# Side-chain swaps in a minibinder against a *Trichomonas vaginalis* Orf172 domain protein

The starting design was an 88-residue minibinder modelled against the bacteriophage T5 Orf172 DNA-binding domain-containing protein of *Trichomonas vaginalis*. All structures and binding outcomes described here came from computational prediction, and none was measured.

Target sequence: MISVRFCGTTAYLIDKSLIPIVLLWIDPVVGYNFITYGSFDTERCSEGLLYIVQKPKDFNTKRYKIGRTFNITQRYDSTVNRVKVVFVNDMRAAETELLEKFEKMYGAPTKGKETFEVDEIEKAVKLFDEVAEKYM

Starting binder sequence: QRSYRFRHREYRYRSSSGKNYLFRIFANGEDSAAAEVLLKGRLPFILNYRDGKLRIVIYLAAVPPEELLEVAEAALEAIREVLRELRQ

Computed backbone of the complex, before any changes:
Amino acid sequence: MISVRFCGTTAYLIDKSLIPIVLLWIDPVVGYNFITYGSFDTERCSEGLLYIVQKPKDFNTKRYKIGRTFNITQRYDSTVNRVKVVFVNDMRAAETELLEKFEKMYGAPTKGKETFEVDEIEKAVKLFDEVAEKYM
Amino acid sequence: QRSYRFRHREYRYRSSSGKNYLFRIFANGEDSAAAEVLLKGRLPFILNYRDGKLRIVIYLAAVPPEELLEVAEAALEAIREVLRELRQ
Repeated sequence: MISVRFCGTTAYLIDKSLIPIVLLWIDPVVGYNFITYGSFDTERCSEGLLYIVQKPKDFNTKRYKIGRTFNITQRYDSTVNRVKVVFVNDMRAAETELLEKFEKMYGAPTKGKETFEVDEIEKAVKLFDEVAEKYM
Repeated sequence: QRSYRFRHREYRYRSSSGKNYLFRIFANGEDSAAAEVLLKGRLPFILNYRDGKLRIVIYLAAVPPEELLEVAEAALEAIREVLRELRQ
């Protein structure tokens, strides 16, 4: 069973062989505009990626950045170490809880809002996974 | 020894229509992975594979419907390959 969601629309479960038929059936005018002109309003999407990264300036330090995005490849270039990246169904709620839990464990974030001084990265990844699981 | 189970991989895929896709796979080692499927730097959709369930989230109408299945299946196979590596 496959779940298909257009950003900002109702999700539904279908057999993967039906995806092309369902895309054409939903609404011919909406489907035509989607094919022809289309991006959906990404500000309305709840689904996306939750991450821990380390920028090159912070390599060999204990500073790590957490956040959310729907396109981590565009957000960060290949020089950024992707420590952990997970898909979640509600990235804003997940990020809010993640920031709260990280602040409680590691103290206030440094300048840059979402960067934390992390003593043991494996423990931080464990906390990250515990939060992310709630929103998968 | 103390590594957490995470892998990040890139795959390039040329579709039957000649379009060049980039798959960015983020695998977590718990039968869990996501793939960004990119075309010309834009993100038409993400696949999320978790515990045998596949979810496709479409952000951009840049992939024709008949090609969506082909490209999604290629990305899923790339996910499976990365997950296989993590289990070794």

The binder's fifth strand paired with the target's N-terminal strand through backbone hydrogen bonds to target Ser3, Arg5 and Cys7. Its other strands and loops covered target residues Phe70 to Thr73 and Arg82 to Phe87, and reached the C-terminal end of the target. Its first helix touched target Lys16 and Pro20. Each variant was made from, and compared with, the working design, meaning the best one up to that point. Swapped residues always belong to the binder.

## 1. Position 26

With isoleucine in place of Phe26, the binder was predicted to bind more weakly. The phenyl ring, on the second strand, had rested against target Ile72 and Val85, and the variant could not be placed reliably. Isoleucine is also hydrophobic, but it is smaller and probably could not span the same patch.

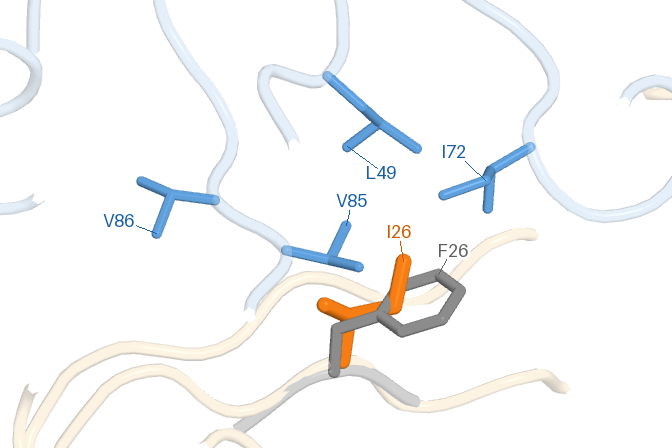
Isoleucine in place of Phe26, overlaid on the earlier pose near target Ile72 and Val85, with the old side chain gray, the new one orange and target residues blue. In every panel, a dashed line is a polar contact in that particular model; some don't hold up in repeat predictions, and the text doesn't count them.

## 2. Positions 58 and 69

Tyrosine in place of Ile58, together with serine in place of Leu69, was expected to reduce affinity. Ile58 had joined the strand pairing and touched target Phe6 and Phe34, while Leu69, in the first helix, had leaned on target Lys16. No dependable binding mode emerged. Crowding by tyrosine or the loss of leucine's hydrophobic surface could have been responsible.

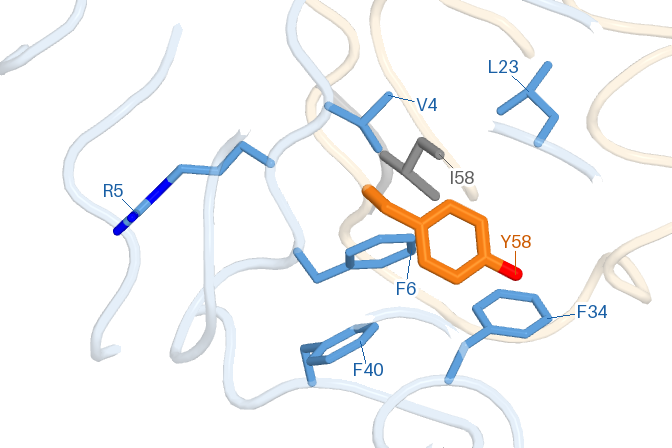
Tyrosine in place of Ile58, with target Val4, Phe6 and Phe34.

## 3. Position 50

Tryptophan in place of Arg50 was predicted to be harmful. The arginine, on the fourth strand, had formed a salt bridge with target Glu133 and lain against Met136. The variant's placement was uncertain, but a broad, rigid ring may fit poorly where a flexible chain had been.

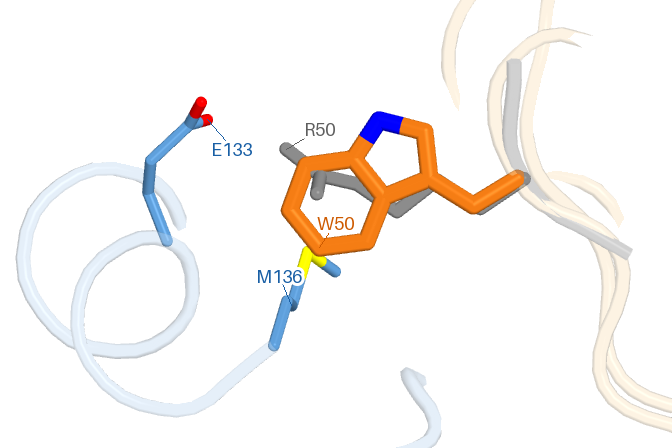
Tryptophan in place of Arg50, overlaid on the earlier pose beside target Glu133 and Met136.

## 4. Position 56

The variant with phenylalanine in place of Ile56 was expected to be a weaker binder. Ile56 had hydrogen-bonded through its backbone to target Ser3 and Arg5, with its side chain against Ile2 and Val4. The model found no convincing arrangement for the variant, perhaps because the larger ring crowded the paired strands.

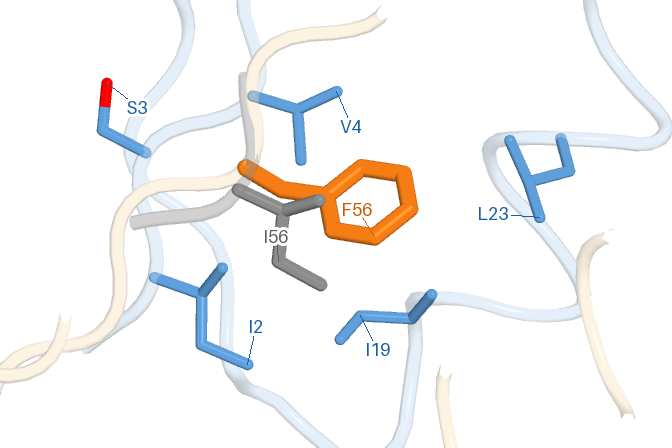
Phenylalanine in place of Ile56, with target Ile2, Ser3 and Val4.

## 5. Position 36

Aspartate in place of Glu36 was expected to reduce affinity sharply. From the third strand, the glutamate had hydrogen-bonded to the backbone of target Ile72 and Thr73 and to the Thr73 side chain. The variant lacked a well-defined pose. Aspartate keeps the charge but is one carbon shorter, so it probably could not reach these partners.

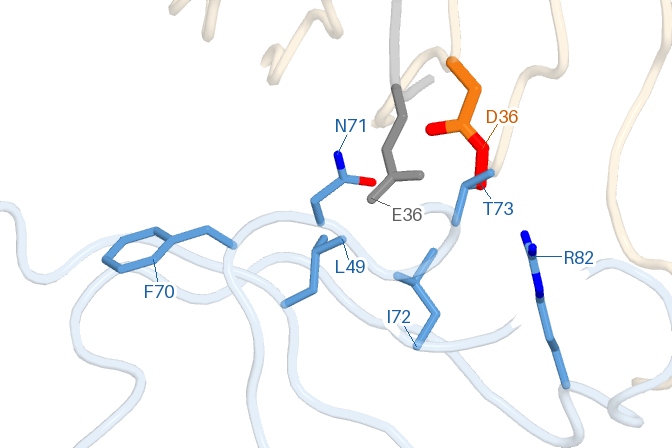
Aspartate in place of Glu36, with target Asn71, Ile72 and Thr73.

## 6. Positions 5 and 53

With lysine in place of Arg5 and arginine in place of Lys53, the binder was predicted to bind more tightly. Position 5, in the N-terminal loop, lost a marginal contact with target Lys84, and position 53, on the fifth strand, gained one with target Met1. The binder's N-terminus also rearranged, touching target Lys126 and Glu130 and adding a backbone hydrogen bond from Tyr4 to target Lys84, although other contacts were lost. These small shifts offered no clear explanation, and neither swap could be credited alone. Both entered the working design.

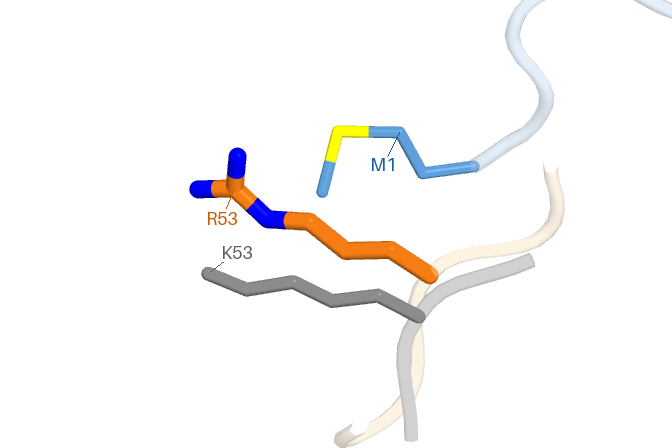
Arginine in place of Lys53, beside target Met1.

## 7. Position 24

Glutamine in place of Arg24 was expected to enhance affinity greatly. Both side chains, on the second strand, lay against target Thr73, but the arginine had also placed its positive charge near target Arg82. Relief of that repulsion was the likeliest explanation. Binder Phe6 now touched target Arg82, while the N-terminal contacts gained in variant 6 disappeared. Gln24 was carried forward.

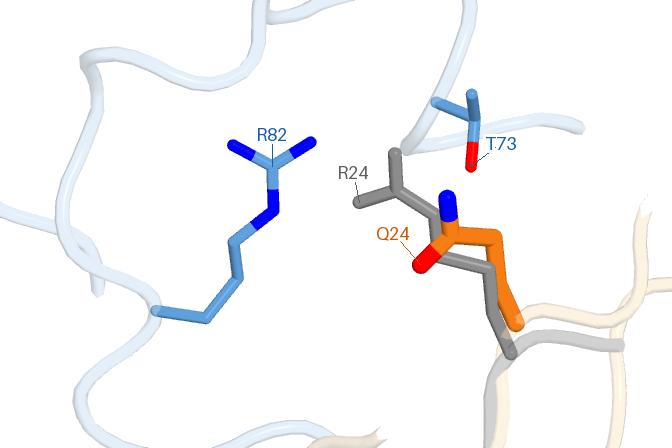
Glutamine in place of Arg24, with target Thr73 and Arg82.

## 8. Positions 57 and 59

Combining tryptophan in place of Val57 with isoleucine in place of Tyr59 was predicted to be very harmful. Val57, in the paired strand, had touched target Cys7, Glu47 and Phe87, whereas the tryptophan met Cys45 and Phe70. Tyr59, in the following loop, had contacted target Cys7, Cys45 and Phe70 and hydrogen-bonded to the Glu47 backbone. Isoleucine, which has no hydroxyl, kept only Phe70. The binder shifted on the target, suggesting that the pair no longer fitted, though the two effects could not be separated.

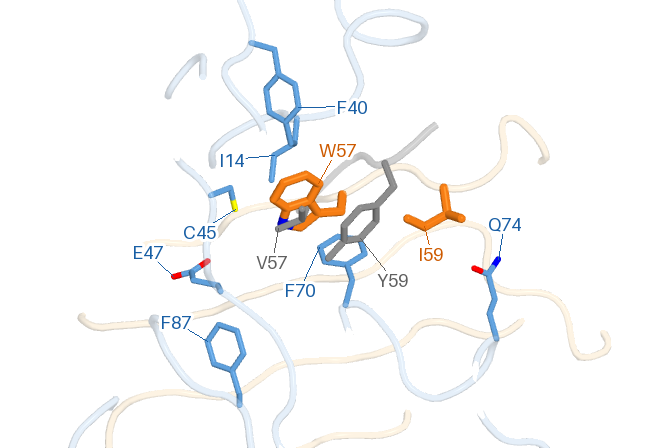
Tryptophan in place of Val57 and isoleucine in place of Tyr59, with target Cys45, Glu47, Phe70 and Phe87.

## 9. Position 68

Glutamate in place of Leu68 gave what was expected to be a much weaker binder. This leucine, in the first helix, had made no persistent target contact, yet the variant could not be docked with confidence. The contacts did not explain the result. A charge here may have disturbed the binder's own hydrophobic packing.

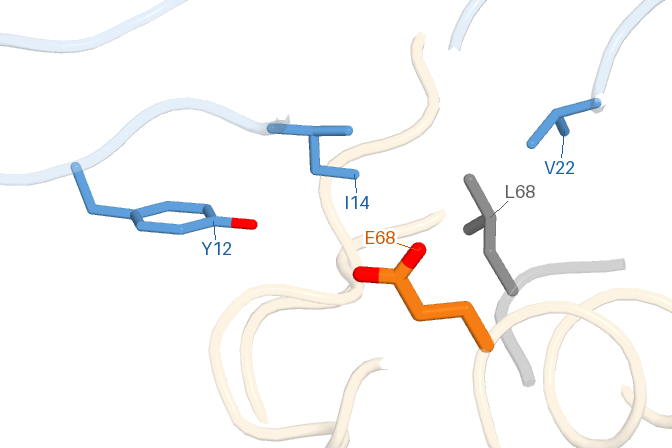
Glutamate in place of Leu68, overlaid on the earlier pose with target Tyr12, Ile14 and Val22.

## 10. Position 26

With serine in place of Phe26, the binder was predicted to bind far more weakly. Serine still touched target Val85 but no longer reached Ile72. New contacts from binder His8 and Glu36 to target Arg82 evidently did not compensate. As with isoleucine, the smaller side chain probably left the hydrophobic patch poorly covered.

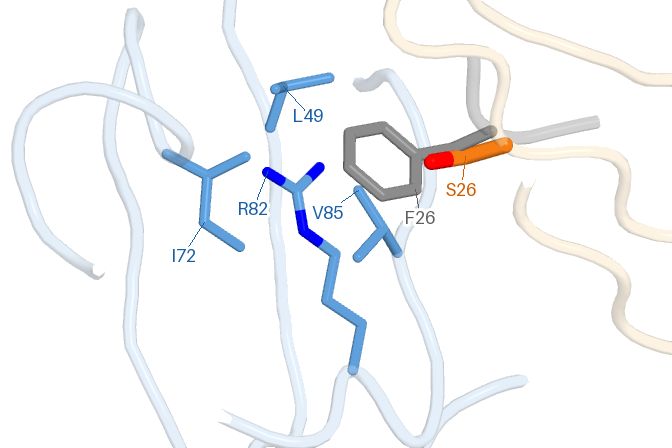
Serine in place of Phe26, with target Ile72, Arg82 and Val85.

## 11. Position 24

Serine in place of Gln24 was predicted to be harmless, with no clear gain. It exchanged glutamine's packing against target Thr73 for a hydrogen bond to the same residue. The similar standing of two neutral side chains suggested that removing arginine's charge was what had mattered. The working design kept Gln24.

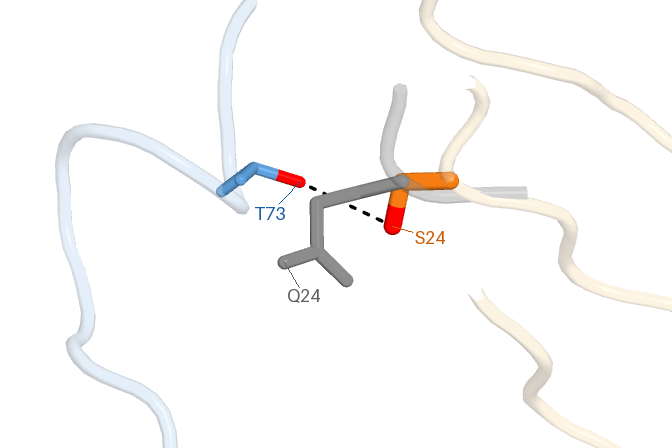
Serine in place of Gln24, beside target Thr73.

## 12. Position 50

Lysine in place of Arg50 was expected to leave affinity about the same. It preserved the contact with target Met136 but lost the salt bridge to Glu133. That bridge therefore seemed dispensable, and tryptophan's penalty more likely reflected its shape or lack of charge. Arg50 was retained.

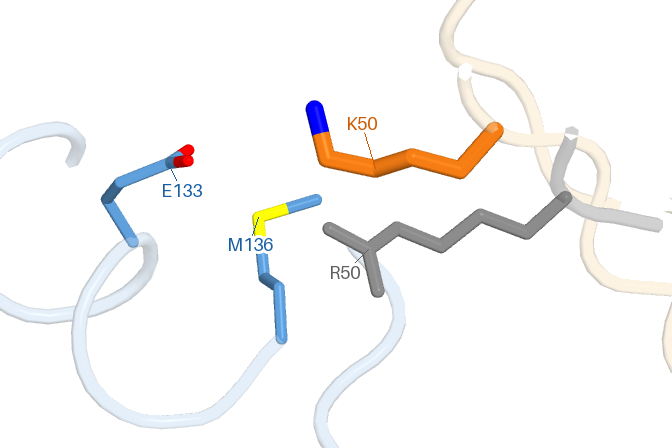
Lysine in place of Arg50, with target Glu133 and Met136.

## 13. Position 43

Glutamine in place of Leu43 was predicted to be helpful. This loop residue stayed against target Asn71 and gained a hydrogen bond to the backbone of target Phe70. An amide can satisfy an exposed backbone group as leucine cannot, which plausibly explained the gain. Gln43 joined the working design.

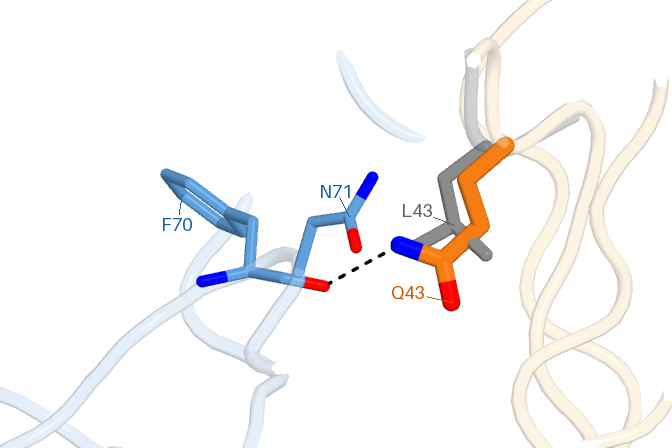
Glutamine in place of Leu43, with target Phe70 and Asn71.

## 14. Positions 6 and 36

The variant with methionine in place of Phe6 and glutamine in place of Glu36 was predicted to bind more weakly. In the N-terminal loop, methionine kept contact with target Val83, Lys84 and Val85 but lost Arg82. Gln36 retained the hydrogen bond to the target Ile72 backbone but lost both bonds to Thr73, perhaps because an amide accepts hydrogen bonds less readily than a carboxylate. Either swap could have caused the decline.

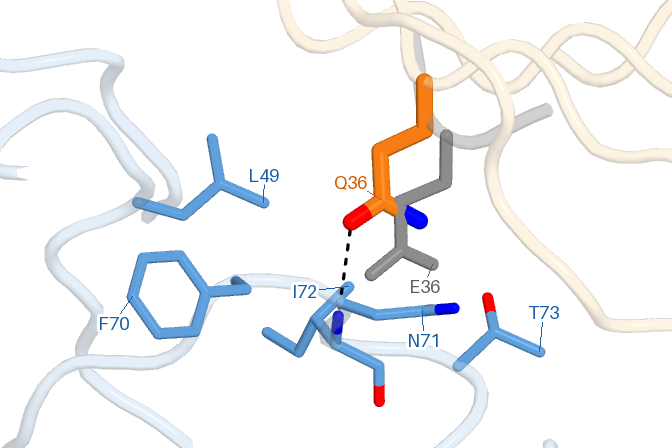
Glutamine in place of Glu36, with target Asn71, Ile72 and Thr73.

## 15. Positions 26 and 53

Glycine in place of Phe26, paired with alanine in place of Arg53, was expected to reduce affinity severely. The swaps removed the ring covering target Ile72 and Val85 and the long chain touching target Met1, and no reliable pose remained. The earlier results at position 26 pointed to the lost ring, but a contribution from alanine could not be excluded.

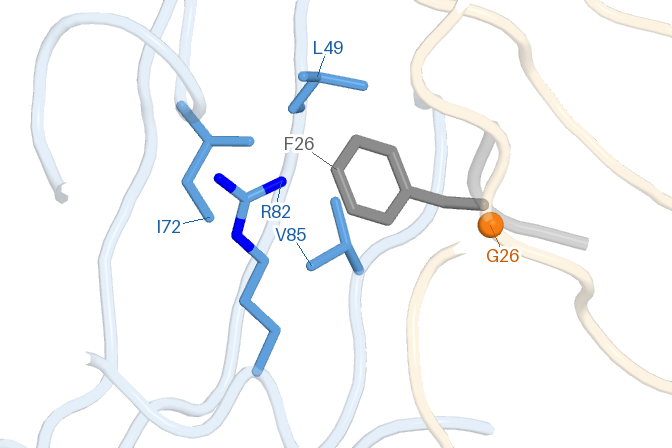
Glycine in place of Phe26, with target Leu49, Ile72 and Val85.

## 16. Position 48

With histidine in place of Asn48, the design was expected to be a far weaker binder. Both residues, on the fourth strand, touched target Phe87. However, the binder shifted, and its Tyr4 lost contact with target Lys84 and a hydrogen bond to the Val83 backbone. The bulkier ring may have pushed the sheet out of position.

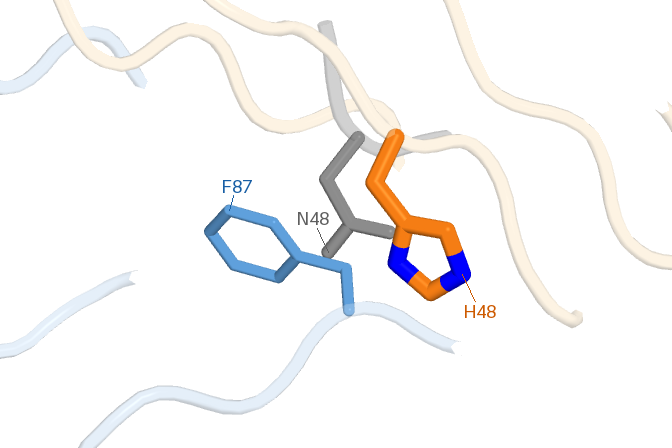
Histidine in place of Asn48, beside target Phe87.

## Final design and the target's preferences

The best design was variant 13, which carried Lys5, Gln24, Gln43 and Arg53. It had a confidently modelled interface and was predicted to bind far more tightly than the starting design.

Final binder sequence: QRSYKFRHREYRYRSSSGKNYLFQIFANGEDSAAAEVLLKGRQPFILNYRDGRLRIVIYLAAVPPEELLEVAEAALEAIREVLRELRQ

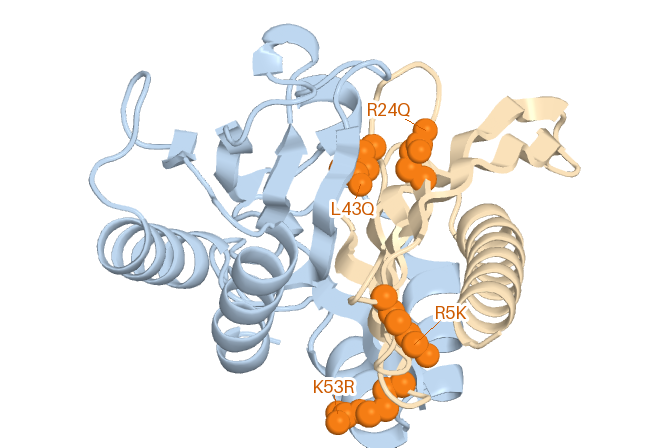
The whole final complex, with the target pale blue, the binder pale orange and side chains that differ from the start shown as orange spheres.

The predictions favored a binder that paired with the target's N-terminal strand, with isoleucine preferred to phenylalanine at position 56. They also favored a large aromatic residue at 26 over target Ile72 and Val85, and a full-length glutamate at 36 bonding to target Ile72 and Thr73. Phe6, Val57, Ile58 and Tyr59 contributed contacts as well, although they were changed only in double swaps.

Around these positions, the predictions favored a neutral polar residue at 24 near target Arg82, glutamine at 43 to reach the target Phe70 backbone, and arginine or lysine at 50. They disfavored a positive charge at 24, smaller side chains at 26 or 36, rings at 48, 50 or 56, and glutamate at 68, even though the leucine there made no steady contact with the target.